Mutating a nanobody against a bacterial PIN domain-containing protein

The target is a bacterial PIN domain-containing protein: MSCFLDTHITIWLYEKRLDLLSEKAKQYIEKNDLFISPVVKLEIEYLFEIKKIKDNSETICNFLEKTIDLKIEKSSFPEIIKISLNEKWTRDPFDRIIVAHSKLKDYTLISKDKKINKNYFRTLY

The starting nanobody, numbered sequentially along its chain, is: EVQLVESGGGLVQPGGSLRLSCAASDYSSLIVLRGWYRQAPGKGREFVAAIKSDGSTEYADSVKGRFTISRDNSKNTVYLQMNSLRAEDTAVYYCAAKSYLVDTPNYWGQGTQVTVSS

Here is the predicted structure of the unmutated complex.
């Protein structure tokens, strides 16, 4: 089976901050193929540009691809956007697109975000 | 769940050779290290050899030069070639694998007996 990671989960895996993940999330990550929406890569680059993290999106994504086979999911962007128009529970466009992409694939989303957990039933933390 | 199955154990004379195999099923992309441990009667489990995803290897001092770890990725199998066997190598040999998510091996086989005796 397959799952999506949100931006924070992706960064925590890269930084080996595994204490921030629940045992349930770790077990799920262990057993599934790992994907991120392309917008997660964009959000990582934004966080690097504003100096919230030390490494850029290319470094982080390449390391995780080589080490744990993390993939960027390649669904049609217009289809993802169409679904994201219905995600009105947040003003954060990254979260709208991440959840919409997860809904399009009907994949579990690994996320600690409280709003995401309330608004996408396939969210796991 | 990753399952590891060892084979190739047996009885061998001192100075002899054996080749152990460890096949993996339900392979996880999170596995970053595969290796071998052994446990002699009355002793704790001790490290023997490991191979990382990048192909680099590590050996316990007691087996360097005599044992060789290798892999066949097309069969999801790791091998331990044991040469110049000694009585002190007598043990149950366990295949092990380690996830990216943990610091120590978290997958173990059932073990295969290696006995070195006249």
């Amino acid at each position: 089976m397959s799952c999506f990671l949100d931006t924070h989960i992706t960064i925590w895996l890269y930084e080996k901050r595994l204490d921030l993940l629940s045992e349930k999330a770790k077990q799920y990550i262990e057993k599934n193929d790992l994907f991120i929406s392309p917008v997660v890569k964009l959000e990582i680059e934004y966080l690097f540009e504003i100096k919230k993290i030390k490494d850029n999106s290319e470094t982080i994504c390449n390391f995780l691809e080589k080490t744990i086979d993390l993939k960027i999911e390649k669904s049609s962007f217009p289809e993802i956007i169409k679904i994201s128009l219905n995600e009105k529970w947040t003003r954060d466009p990254f979260d709208r697109i991440i959840v919409a992409h997860s809904k399009l694939k009907d994949y579990t989303l690994i996320s600690k975000d409280k709003k995401i957990n309330k608004n996408y039933f396939r969210t796991l933390y | 769940e990753v399952q590891l199955v060892e084979s190739g154990g047996g009885l061998v004379q001192p100075g002899g050779s054996l080749r152990l195999s460890c096949a993996a099923s339900d392979y996880s992309s999170l596995i970053v290290l595969r290796g071998w441990y052994r446990q002699a009667p009355g002793k704790g489990r001790e490290f023997v050899a490991a191979i990382k995803s990048d192909g680099s290897t590590e050996y316990a001092d007691s087996v360097k030069g005599r044992f060789t770890i290798s892999r066949d990725n097309s069969k999801n199998t790791v091998y331990l070639q044991m040469n110049s066997l000694r009585a002190e190598d007598t043990a149950v040999y366990y295949c092990a694998a380690k996830s990216y998510l943990v610091d120590t091996p978290n997958y173990w086989g059932q073990g295969t007996q290696v006995t070195v005796s006249s």

Every structure and effect described here comes from computational prediction, not from measurement.

With Ser53→Lys applied in the binder's CDR2, predicted binding is enhanced. The serine has no stable contact with the target, whereas the lysine rests against target Thr67 and hydrogen-bonds to its backbone. The longer reach probably accounts for the gain, even though binder Tyr107 stops packing against target Glu30. This variant becomes the parent, the design on which further mutations are built and judged.

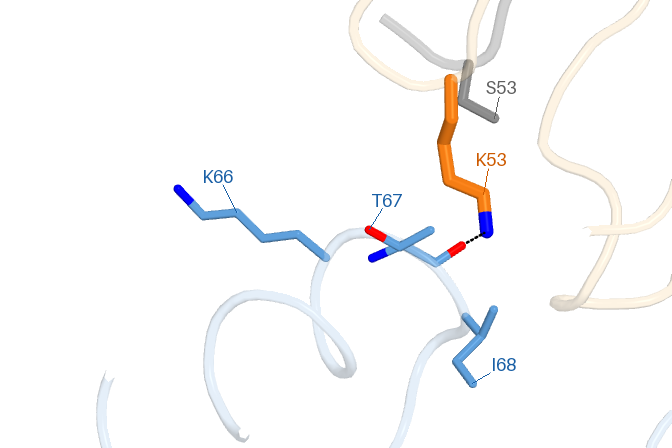
Ser53→Lys, with the old side chain gray, the new one orange, and target Lys66, Thr67 and Ile68 blue. Only one of the repeated predictions is pictured each time, with dashes for its possible hydrogen bonds; the text follows the consensus of the predictions, so the two can differ.

Ser29→His, in CDR1, leaves modelled binding about steady. The serine hydrogen-bonds to the backbone of target Ile68 and lies against Asp69. The histidine keeps that packing but bonds to target Asp33 and Asp69 instead, while binder Ser28 gains a hydrogen bond to target Glu30. This looks like an even trade of polar contacts, and the parent is kept.

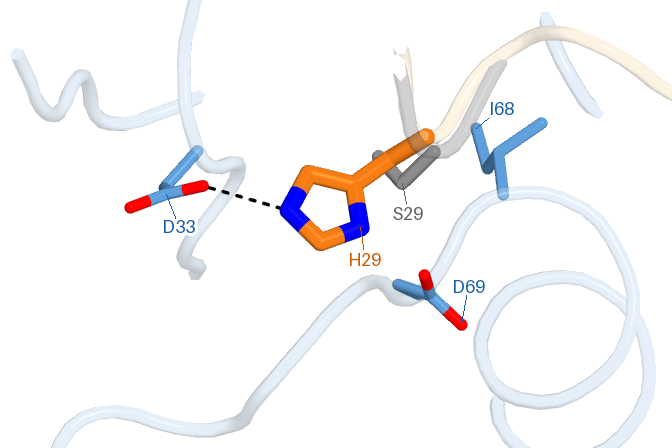
Ser29→His beside target Asp33, Ile68 and Asp69.

Following Val32→Ile in CDR1, computed affinity is roughly maintained. Both side chains only graze target Thr67, so the extra carbon seems to have little to do. Binder Tyr107 regains its packing against target Glu30, while binder Lys53 loses its packing against Thr67. Valine stays.

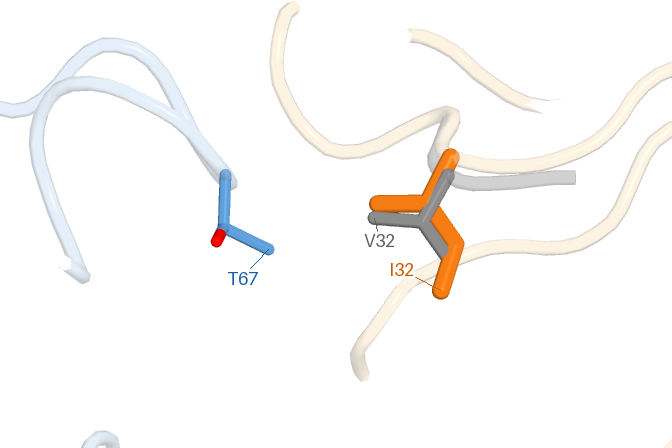
Val32→Ile beside target Thr67.

The CDR1 mutation Leu30→Ile about matches the parent in predicted binding. Either isomer sits against target Glu30 and Ile68, which suggests that this hydrophobic contact tolerates a change in branching. Binder Lys53 again loses its packing against target Thr67, and the mutation is not carried forward.

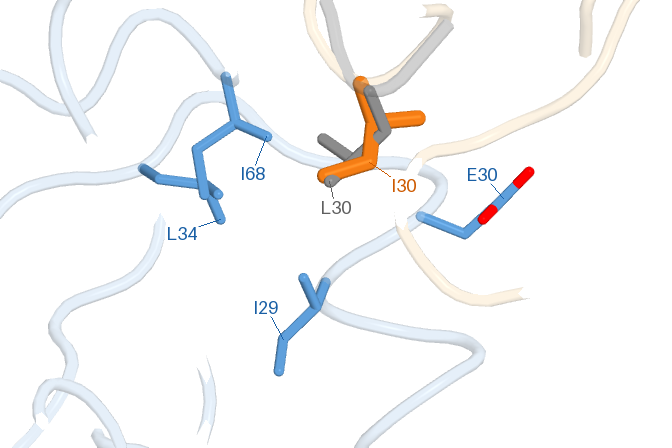
Leu30→Ile with target Ile29, Glu30, Leu34 and Ile68.

Once Ser29→Ile is introduced, binding is expected to fall far below the parent's. The binder cannot be placed reliably, so there are no new contacts to inspect. Isoleucine lacks a polar side chain to bond with the backbone of target Ile68, and its branching close to the main chain may also crowd the loop. The parent stands.

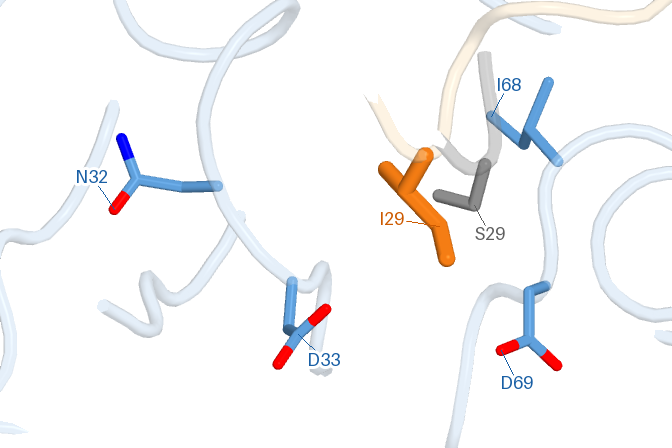
Ser29→Ile with target Asn32, Asp33, Ile68 and Asp69.

It seems that Val32→Pro is highly unfavorable to predicted binding. No dependable complex emerges, and the valine's faint touch on target Thr67 does not explain so large a loss. Proline restricts the backbone and removes its amide hydrogen, so it may distort the end of CDR1. Valine is retained.

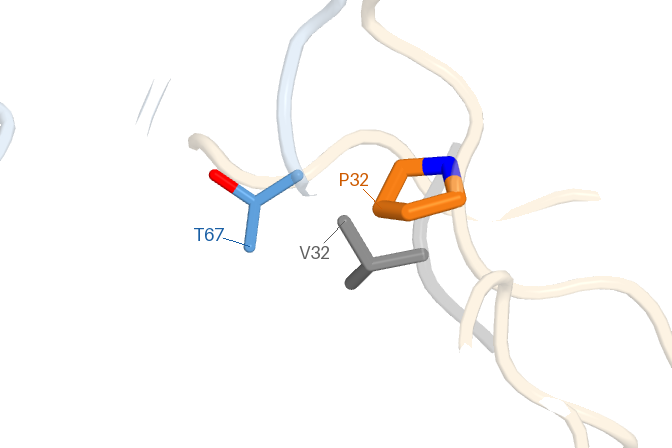
Val32→Pro beside target Thr67.

With Ser29→Leu applied, modelled binding is reduced. Leucine still lies against target Asp69, and binder Ser28 gains a hydrogen bond to target Glu30, but the bond to the Ile68 backbone is gone. Histidine replaces that bond with others, whereas leucine and isoleucine side chains cannot, so binder position 29 appears to need hydrogen bonding. The variant is set aside.

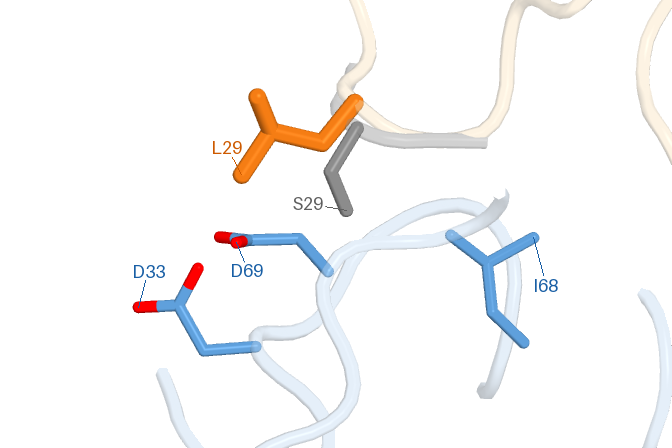
Ser29→Leu with target Asp33, Ile68 and Asp69.

Leu30→Met in CDR1 comes together with Tyr100→His, Leu101→Val and Tyr107→Asp in CDR3, and predicted binding deteriorates sharply. In the parent, Tyr100 touches target Leu13, Lys16, Phe63, Thr67 and Ile68, Leu101 meets Lys26, Ile29 and Glu30, and both Leu30 and Tyr107 contact target Glu30. The variant has no trustworthy placement. Smaller side chains at 100 and 101, or an acid near Glu30, could be responsible, but the four effects cannot be separated. None of the mutations is kept.

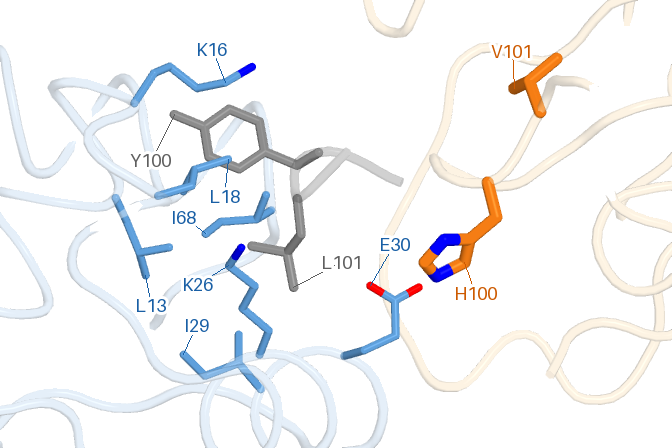
Tyr100→His and Leu101→Val laid onto the parent's pose, with target Leu13, Lys16, Leu18, Lys26, Ile29, Glu30 and Ile68.

Following Leu101→Asp, computed affinity decreases. The leucine's packing against target Lys26, Ile29 and Glu30 gives way to an aspartate contact with Lys16, and the binder shifts. Binder Ser28, Ser29 and Lys53 lose their hydrogen bonds to the backbones of target Glu30, Ile68 and Thr67, respectively, although Lys53 finds new backbone partners in target Ile29 and Asn32. A short, charged side chain probably cannot replace the nonpolar packing that steadies the loop. Leucine stays.

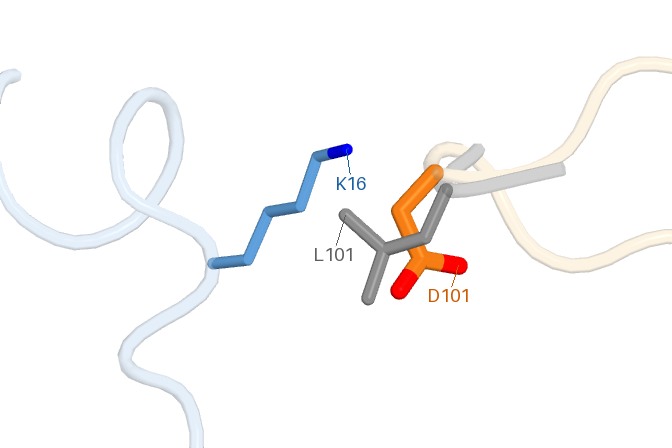
Leu101→Asp near target Lys16, with the parent laid onto the new pose.

The combination of Ser29→Tyr, Leu30→Lys, Tyr100→Phe and Tyr107→Phe underperforms the parent in predicted binding. Binder Tyr29 leans on target Glu30 and Lys31 without the serine's bond to Ile68. Binder Lys30 keeps the leucine's packing partners, adds target Leu34, and forms hydrogen bonds with Glu30 and Asn32. Phe100 preserves the ring contacts but loses the bond to the target Leu13 backbone, and Phe107 loses its hold on Glu30.

Elsewhere, binder Lys53 gains a salt bridge to target Asp69, while Ser28 loses its bond to the Glu30 backbone. The lost hydrogen bonds may outweigh the gains, but no single mutation can be blamed. The parent is unchanged.

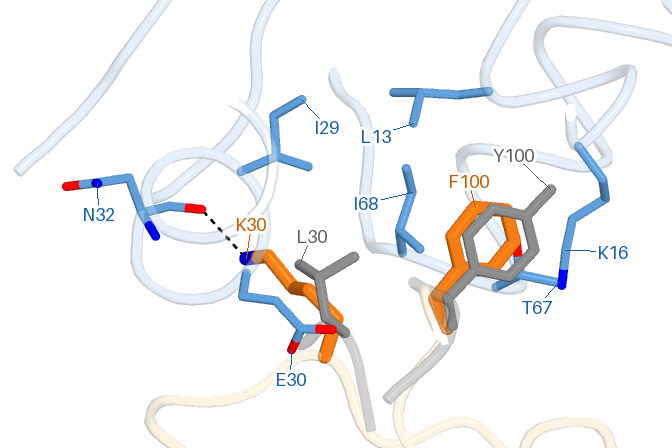
Tyr100→Phe and Leu30→Lys with target Leu13, Lys16, Ile29, Glu30, Asn32, Thr67 and Ile68.

Once Tyr100→Ser is made alone, binding is expected to drop steeply. The tyrosine spans target Leu13, Lys16, Phe63, Thr67 and Ile68 and hydrogen-bonds to the Leu13 backbone, while the serine variant yields no reliable complex. Serine also has a hydroxyl, but presumably lacks the reach to place it and the bulk to cover this largely nonpolar patch. Tyrosine is retained.

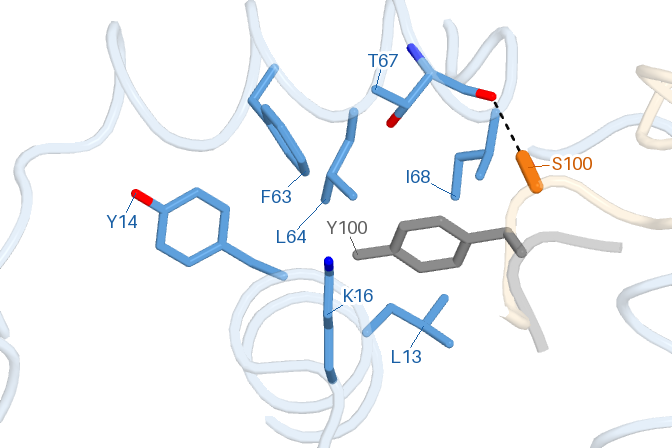
Tyr100→Ser with target Leu13, Tyr14, Lys16, Phe63, Leu64, Thr67 and Ile68.

It seems that Asp26→Glu and Ser29→His in CDR1, joined by Lys98→Leu and Ser99→His in CDR3, are favorable to modelled binding. Glu26 forms a salt bridge with target Lys31, where the shorter aspartate has no lasting contact. His29 pairs its backbone with that of target Glu30, hydrogen-bonds to the backbones of Asn32 and Ile68, and lies against Asn32 and Leu34 instead of Asp69. Leu98 makes no stable contact but removes a positive charge from beside target Lys16. His99 keeps the serine's hydrogen bond to Glu30.

The binder shifts, so that its Tyr27 engages target Lys31, Ser28 switches from the backbone of Glu30 to its side chain, and Lys53 leaves Thr67. Better charge matching plausibly helps, but credit belongs to the set, especially as Ser29→His alone is about neutral. This variant becomes the parent.

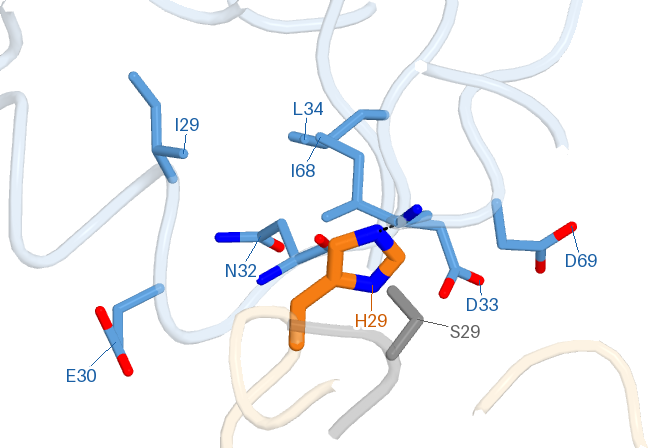
Ser29→His with target Ile29, Glu30, Asn32, Asp33, Leu34, Ile68 and Asp69.

With Tyr27→Gly applied in CDR1, predicted binding is greatly reduced. The tyrosine rests on target Lys31 and bonds to it through its own backbone, and glycine does neither. Binder Glu26 also loses its salt bridge, and His29 loses its bonds to the backbones of target Glu30 and Ile68. New contacts from binder His29, Leu30 and Lys53 do not compensate. Glycine's flexibility may loosen this whole stretch of the loop, and tyrosine stays.

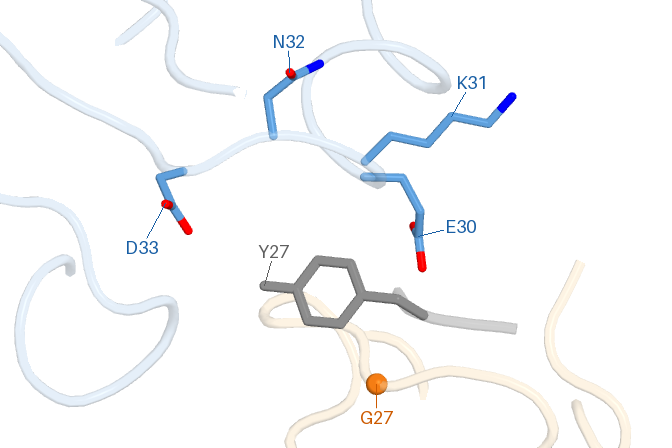
Tyr27→Gly with target Glu30, Lys31, Asn32 and Asp33.

Ser28→Arg, at the next CDR1 position, improves computed binding over the parent. Arginine keeps the serine's packing against target Glu30 but not its hydrogen bond. Binder His29 gains packing and a further backbone hydrogen bond with Glu30, and binder Leu30 reaches target Ile29. Meanwhile Tyr27 lets go of target Lys31, and His29 stops packing against Asn32. A positive charge may suit the acidic neighbor, but no salt bridge appears, so the benefit could also come from how the loop settles. This variant becomes the parent.

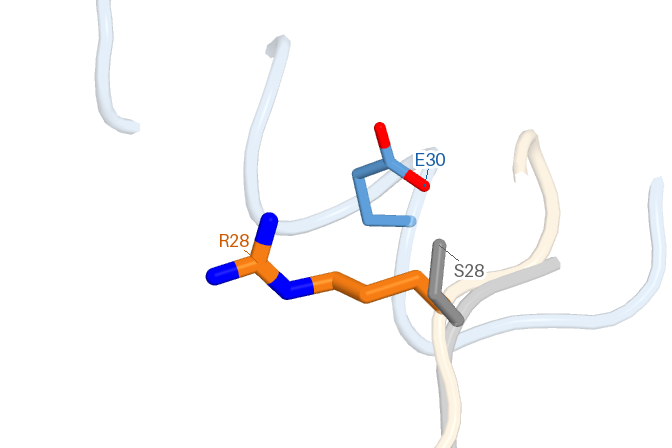
Ser28→Arg beside target Glu30.

Following Lys53→Asp, predicted affinity decreases drastically. In this parent the lysine lies against target Ile68 and Asp69, and with aspartate the binder finds no convincing position. Repulsion from Asp69 is a reasonable inference, consistent with lysine also being preferred to neutral serine. Lysine is kept.

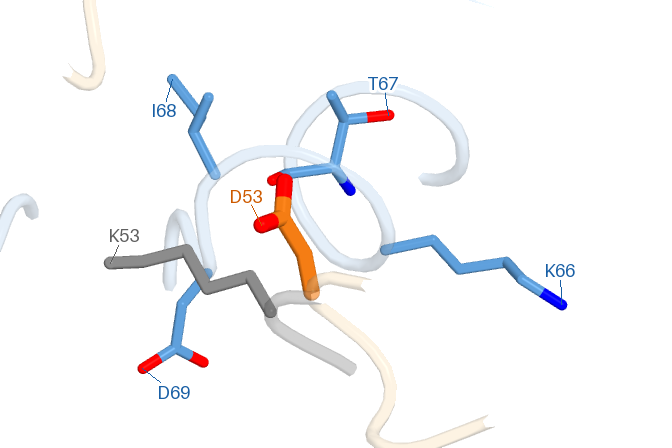
Lys53→Asp laid onto the parent's pose, with target Lys66, Thr67, Ile68 and Asp69.

The CDR3 mutation Val102→Ser roughly matches the parent in modelled binding. Neither residue makes a persistent contact with the target, which probably explains why the change in polarity matters so little. The parent stays as it is.

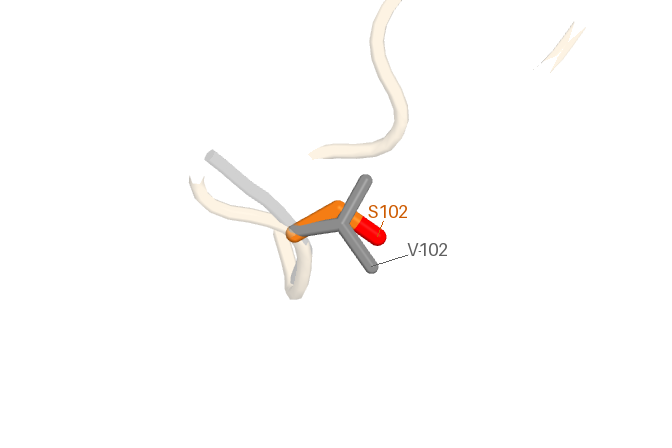
Val102→Ser, with no target residue close enough to be drawn.

Once His29→Tyr, Leu30→His, Tyr100→Asp and Leu101→Trp are combined, binding is expected to decrease severely. In the parent, His29 bonds to the target backbone, Leu30 nestles among target Leu13, Ile29, Glu30 and Ile68, Tyr100 covers the patch around Phe63, and Leu101 now touches target Lys16 and Leu18. The variant cannot be placed with confidence. Losing the ring at position 100 may be enough, judging from Tyr100→Ser, but any of the four could contribute. None is carried forward.

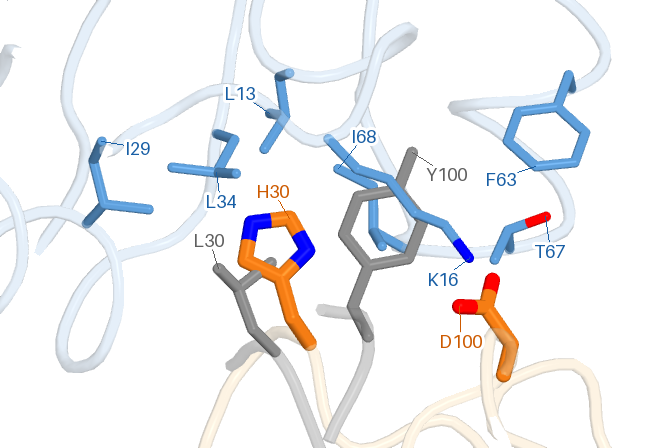
Leu30→His and Tyr100→Asp laid onto the parent's pose, with target Leu13, Lys16, Ile29, Leu34, Phe63, Thr67 and Ile68.

The best design overall carries Asp26→Glu, Ser28→Arg, Ser29→His, Ser53→Lys, Lys98→Leu and Ser99→His. Its interface is modelled with confidence, and it is predicted to bind far better than the starting nanobody.

Its sequence is: EVQLVESGGGLVQPGGSLRLSCAASEYRHLIVLRGWYRQAPGKGREFVAAIKKDGSTEYADSVKGRFTISRDNSKNTVYLQMNSLRAEDTAVYYCAALHYLVDTPNYWGQGTQVTVSS

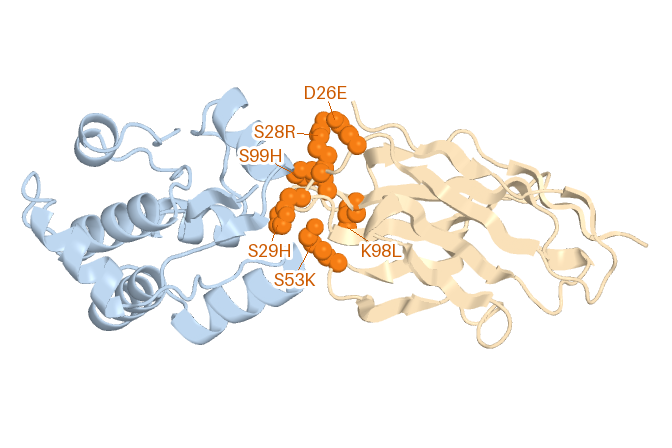
The whole final complex, with the target pale blue, the binder pale orange, and side chains that differ from the start as orange spheres.

Against this target, the predictions favor nonpolar packing supported by hydrogen bonds to the target's backbone. Binder position 100 calls for a large aromatic residue, with tyrosine both covering the patch around target Leu13, Phe63 and Ile68 and bonding to its backbone. Leucine or isoleucine suits binder position 30, and leucine suits 101. Position 29 does best with a hydrogen-bonding side chain such as histidine or serine. Target Glu30 is a shared partner, met by binder Arg28, His29, Leu30 and His99.

Around this core, the predictions favor complementary charges: arginine at binder position 28 near target Glu30, and lysine at 53 near target Asp69. Glutamate at 26 near target Lys31 and an uncharged residue at 98 near target Lys16 fit the same pattern, though they are supported only as part of a set. Isoleucine at binder position 32 and serine at 102 make little difference. The predictions disfavor aliphatic residues at 29, a small side chain at 100, aspartate at 53 or 101, and the backbone-altering choices of glycine at 27 and proline at 32.